# Side-chain variation in a minibinder against rat CEACAM3

The binder covers a patch of strands and adjoining loops on the Ig-like V-type domain of the rat cell adhesion molecule CEACAM3. Exposed hydrophobic side chains lie there among charged ones, most of them basic.

Target sequence: QLSIESVPTSISKGESALLLAHNLPENLRAIFWYKGAIVFKDLEVARYVIGTNSSVPGPAHSGRETMYSNGSLLLQNVTRNDAGFYTLKTLSTDLKTEIAYVQLQVDT

Starting binder, a helical chain of 75 residues: HLSPKEEIREGFIAYDLLMKLIVLGQEGDVDGARKLISKMTPLQRRIAMSFAEEDYRFALRPAVLLVIRVLKEFQ

Here is the predicted structure of the unmutated complex.
Amino acid sequence: QLSIESVPTSISKGESALLLAHNLPENLRAIFWYKGAIVFKDLEVARYVIGTNSSVPGPAHSGRETMYSNGSLLLQNVTRNDAGFYTLKTLSTDLKTEIAYVQLQVDT
Amino acid sequence: HLSPKEEIREGFIAYDLLMKLIVLGQEGDVDGARKLISKMTPLQRRIAMSFAEEDYRFALRPAVLLVIRVLKEFQ
Repeated sequence: QLSIESVPTSISKGESALLLAHNLPENLRAIFWYKGAIVFKDLEVARYVIGTNSSVPGPAHSGRETMYSNGSLLLQNVTRNDAGFYTLKTLSTDLKTEIAYVQLQVDT
Repeated sequence: HLSPKEEIREGFIAYDLLMKLIVLGQEGDVDGARKLISKMTPLQRRIAMSFAEEDYRFALRPAVLLVIRVLKEFQ
């Protein structure tokens, strides 16, 4: 089952957090990350397209995010405004989608 | 006339479909893109076109331009 882990579970401001994807479907076409629990265009941080082996930043990309081919998202120089939910959406070869959520906790 | 809730719902549907179209465009799967577009309502096509044009201005990706061109075939 698709899931996400925040590493570390809680992070101090200024440090880096890795949102690590687990159990990605086998036959993927693309992977999308969103800031928040709502999947919509303005909230897209980045997408990774398997067939072209490339990532594309979205409107919510702050310049501090790196998306990896394994679906994980690195966020550098975390701020209090980065706290909250992040959503991973997968698109498989038959155009079916899966969604998983993670909450990033930022120490006060 | 669509209610505000219906407008929001159609926006989510159109975005989801556009997301799929852009991936198909990046793969060069023009026939797959046409097939998916043929199943969209005229309203969904108009909303998806608007979102694609905004995305293209932001990212200037050839795949998005391809999707815009294929959507125009159904106007």

The binder's first helix lies across target residues A30, F32 and L91, while its third and fourth helices reach the regions around target K41 and P59. All structures and binding effects described here are computed, not measured. Each candidate carries mutations in the binder and is compared with the baseline, the best design up to that point.

## E27Q

E27Q is expected to weaken binding. E27, on the first helix, forms a salt bridge with target R29, whereas the glutamine candidate cannot be placed reliably. The two side chains are similar in size, which points to the lost charge as the cause. E27 stays.

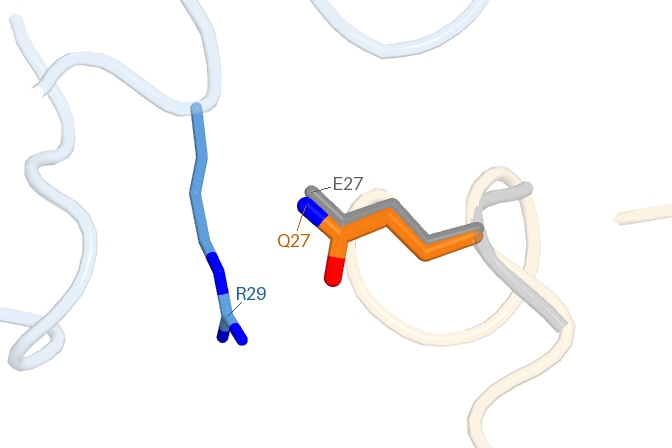
E27Q overlaid on the baseline pose near target R29, with the old side chain gray, the new one orange and target residues blue. Here and below, any dashes link polar atoms that lie close in one sampled model; only those that persist from model to model count as bonds in the text.

## F58R

For F58R, the prediction is that binding goes up sharply. On the fourth helix, phenylalanine rests against target G58 and P59. Arginine keeps only P59, while binder Q26 gains hydrogen bonds to target T52 and S54, so the benefit may be indirect. This candidate becomes the baseline.

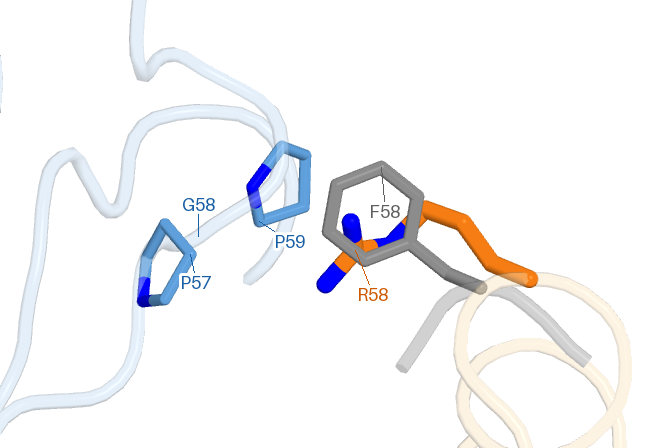
F58R beside target P57, G58 and P59.

## E54H

The E54H candidate is predicted to bind far more weakly than the baseline. E54, on the third helix, pairs with target K41 despite the nearby negative charge of target D42. Histidine yields no dependable pose, plausibly because that salt bridge is lost, and is not kept.

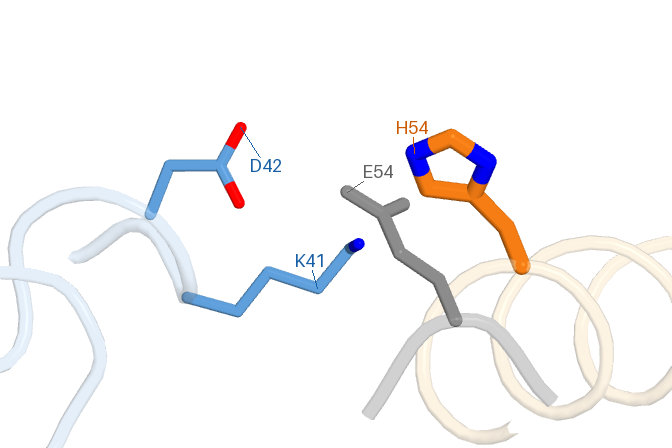
E54H beside target K41 and D42.

## L24M

The computed verdict on L24M is strongly beneficial. Leucine on the first helix only grazes target R29, but methionine lies against both R29 and L95 of the target. Its longer, flexible chain probably reaches surface that leucine cannot. M24 joins the baseline.

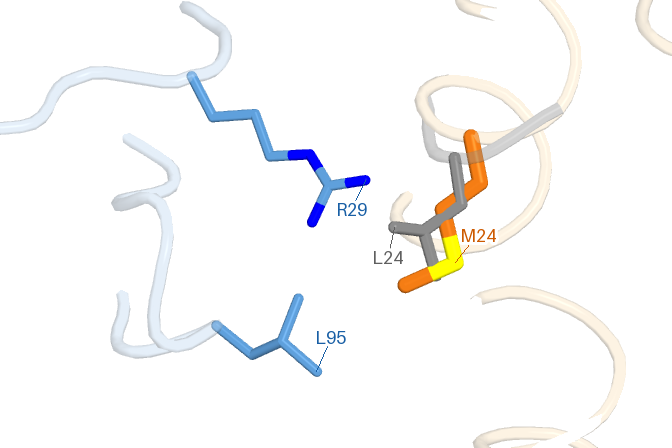
L24M with target R29 and L95.

## F12R and D29G

With F12R and D29G in place, predicted binding falls steeply. Binder F12 covers target I38 and F40, and binder D29, in a loop, forms a salt bridge with target R29. The candidate has no reliable pose. Losing either the hydrophobic contact or the charge pair could be responsible, and neither mutation is retained.

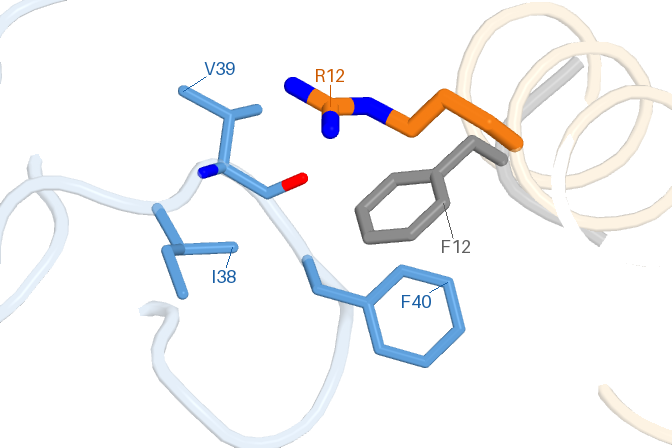
F12R overlaid on the baseline pose near target I38, V39 and F40.

## V23W and E54Q

V23W and E54Q together bring a large predicted loss in complex formation. V23 nestles among target R29, A30, F32, V49 and L91, where tryptophan may be too bulky, and E54Q removes the charge facing target K41. The binder's placement becomes uncertain, and the two effects cannot be separated. The baseline stands.

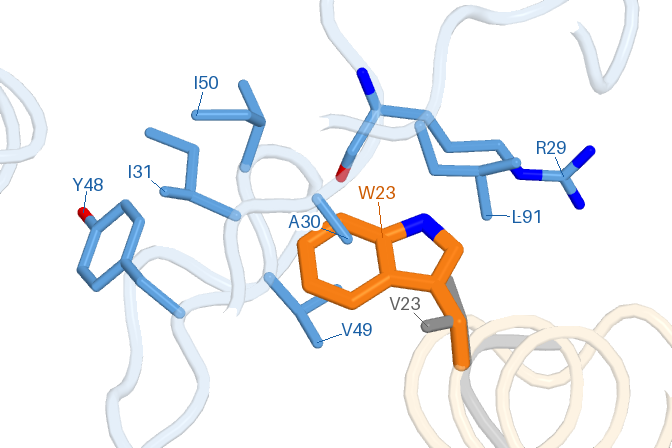
V23W overlaid on the baseline pose among target R29, A30, V49 and L91.

## M19F

M19F is expected to weaken binding greatly. M19, on the first helix, contacts target F32 and K89, whereas phenylalanine gives no well-defined complex. A rigid ring may fit poorly where a flexible chain can adapt. The mutation is dropped.

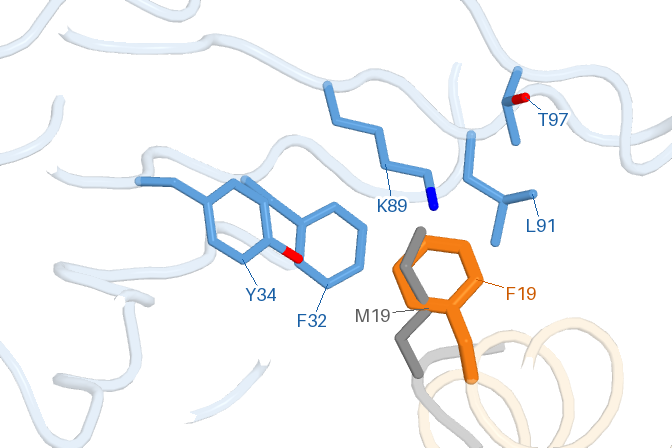
M19F among target F32, Y34, K89 and L91.

## M19E and R58P

For M19E with R58P, the prediction is that binding goes up. Position 19 trades its contacts with target F32 and K89 for a salt bridge to target R47, albeit near the like-charged target E44. Proline at 58 gives up target P59 and has no steady partner.

The whole pose shifts. Binder Y15 moves its hydrogen bond from target Y34 to the backbone of target K41, binder K20 settles against target L95, and binder Q26 hydrogen-bonds to target R47. Binder F12 leaves target I38 and F40. Neither mutation can be credited alone, and both enter the baseline.

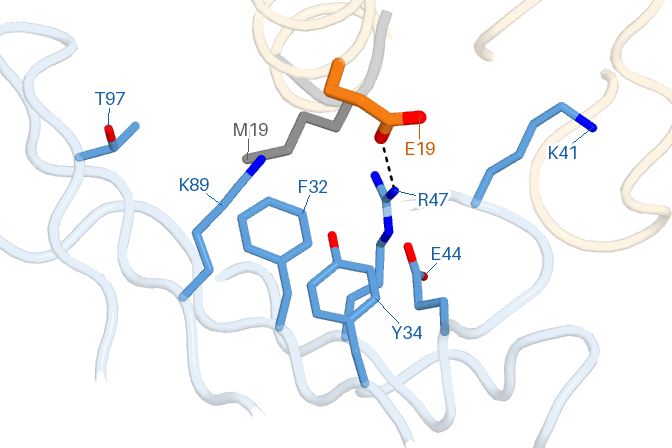
M19E among target F32, E44, R47 and K89.

## M24W

The M24W candidate is predicted to bind much more weakly than the baseline. Tryptophan still meets target R29 and L95, but binder K20 and L36 both lose their packing against L95. The large ring may crowd out these neighbours, and M24 stays.

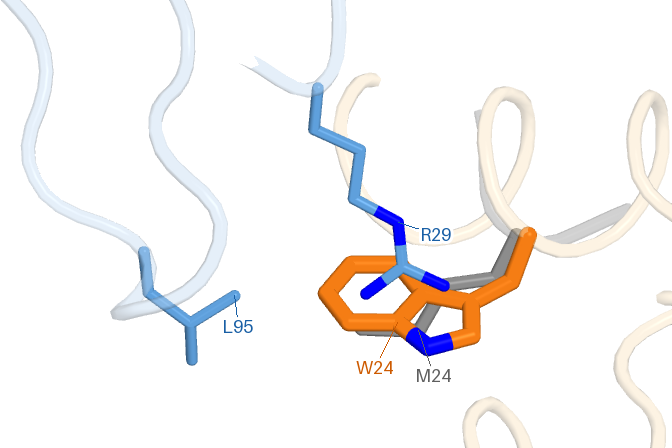
M24W with target R29 and L95.

## E19R and L60R

The computed verdict on E19R with L60R is strongly detrimental. Binder E19 pairs with target R47, and binder L60, on the fourth helix, leans on the same residue. Two new positive charges there could repel it, and no trustworthy pose emerges. Neither mutation is kept.

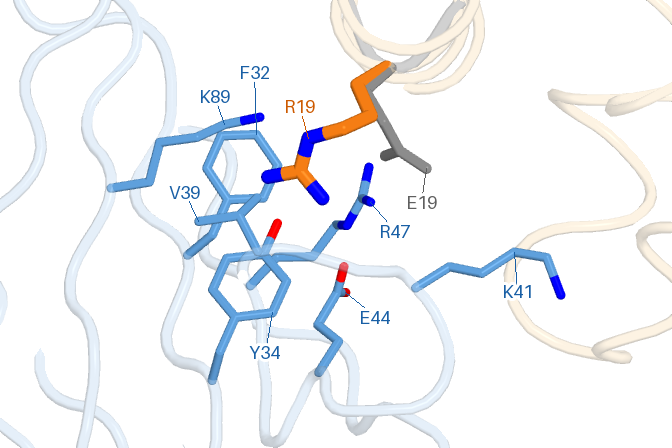
E19R overlaid on the baseline pose near target F32, E44, R47 and K89.

## L60R

With L60R alone in place, predicted binding falls steeply. Leucine's contact with target R47 gives way to an uncertain pose, consistent with charge repulsion or poor fit. Since this mutation suffices for a large loss, the preceding pair says little about E19R. The baseline is unchanged.

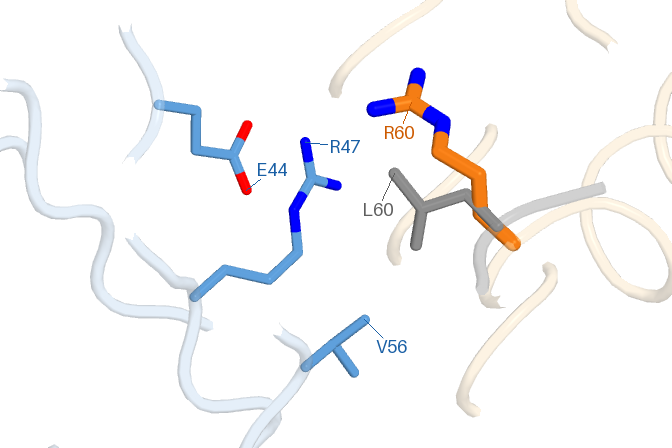
L60R near target E44, R47 and V56.

## L60W

L60W brings a large predicted loss in complex formation. Tryptophan keeps target R47 and also reaches target E44 and V56 through P59, while binder V23 loses target V49. The broader contact does not explain the result, though the ring may disturb the seating of the first helix. L60 stays.

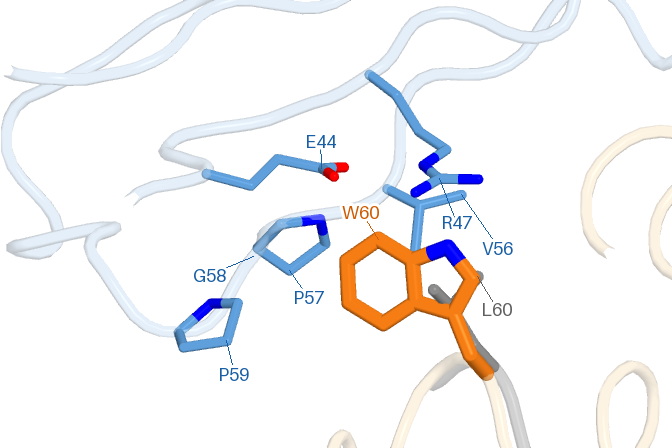
L60W with target E44, R47 and V56 through P59.

## D29A

D29A is expected to leave binding about as it is. The loop's salt bridge to target R29 dwindles to a glancing contact, perhaps at little cost because binder E27 also pairs with that arginine. The baseline keeps D29.

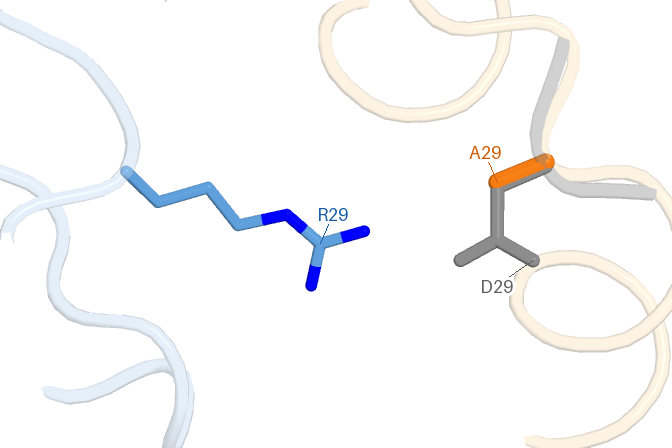
D29A beside target R29.

## E27D

For E27D, predicted binding is essentially flat. The shorter acid preserves the salt bridge to target R29 and the contact with target V49, and adds target G51. Binder V23 gains packing against R29 as binder M24 loses it. Set beside E27Q, this suggests that charge matters more than length. E27 is retained.

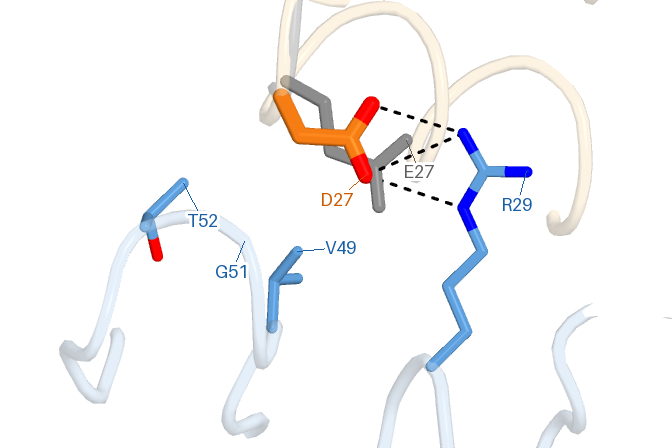
E27D with target R29, V49, G51 and T52.

## E19S and R57K

The candidate with E19S and R57K is predicted to bind on par with the baseline. Serine gives up the salt bridge to target R47, but touches target F32 and hydrogen-bonds to target K89. Binder R57, in a loop, contacts target K41 and P59 and pairs with target E44, close to the like-charged R47. Lysine meets only target G58.

Binder F12 and Y15 regain contacts they had before the pose shift, while packing on target L95 and the bond to the target K41 backbone suffer. These changes may offset one another, and the baseline stands.

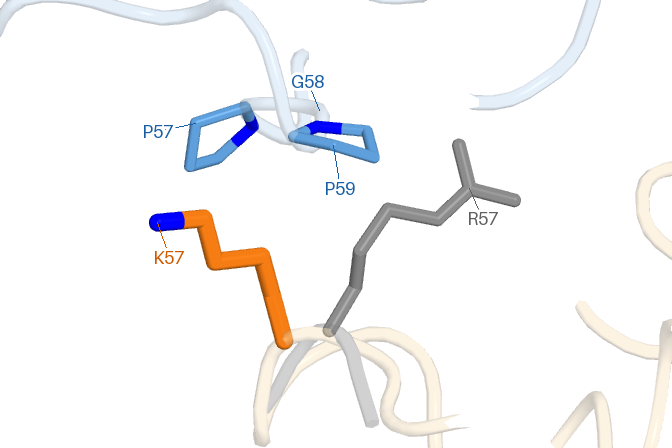
R57K near target P57, G58 and P59, with the baseline binder overlaid on the new pose.

## L36M

The computed verdict on L36M is neutral. From the second helix, leucine and methionine both rest on target L95, which suggests that either hydrophobic chain serves. L36 is kept.

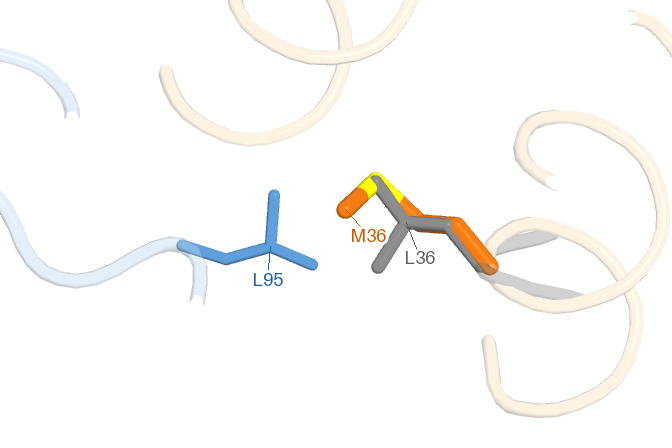
L36M beside target L95.

## The design with M19E, L24M and F58P

The best design overall carries M19E, L24M and F58P, the last by way of arginine. It is predicted to bind far better than the starting binder, with a confidently modelled interface.

Final sequence: HLSPKEEIREGFIAYDLLEKLIVMGQEGDVDGARKLISKMTPLQRRIAMSFAEEDYRPALRPAVLLVIRVLKEFQ

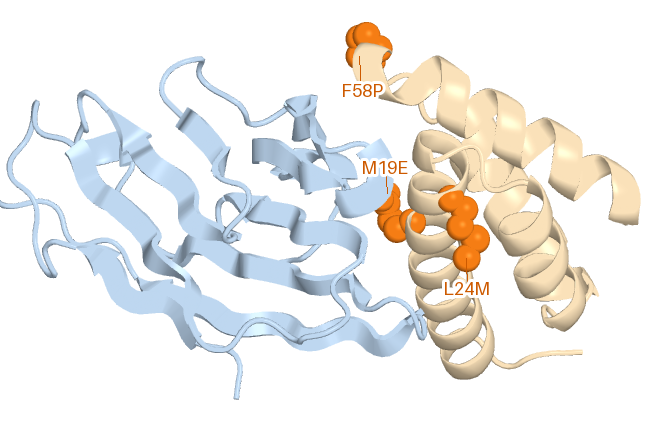
The final complex, with the target pale blue, the binder pale orange and side chains that differ from the start as orange spheres.

## What the predictions favor

The first helix carries most of the interface. The predictions favor a compact hydrophobic residue such as valine at binder position 23, against target A30, F32, V49 and L91. They also favor methionine at 24, reaching target R29 and L95, and an acid of either length at 27, facing R29. Binder Y15, K20 and Q26 add packing and hydrogen bonds, although none is varied here.

Near target R47, the favored arrangement is leucine at binder position 60, with glutamate at 19 accompanied by proline at 58. Serine at 19 does about as well when combined with lysine at 57. Glutamate is preferred to histidine at 54 in the earlier pose, though it is not among the final contacts. Position 29 tolerates alanine, and 36 tolerates methionine.

The predictions disfavor a neutral amide at 27, phenylalanine at 19 or 58, tryptophan at 24 or 60, and arginine at 60. On this surface, a side chain that leaves its neighbours well seated appears to be worth more than one that simply touches more of the target.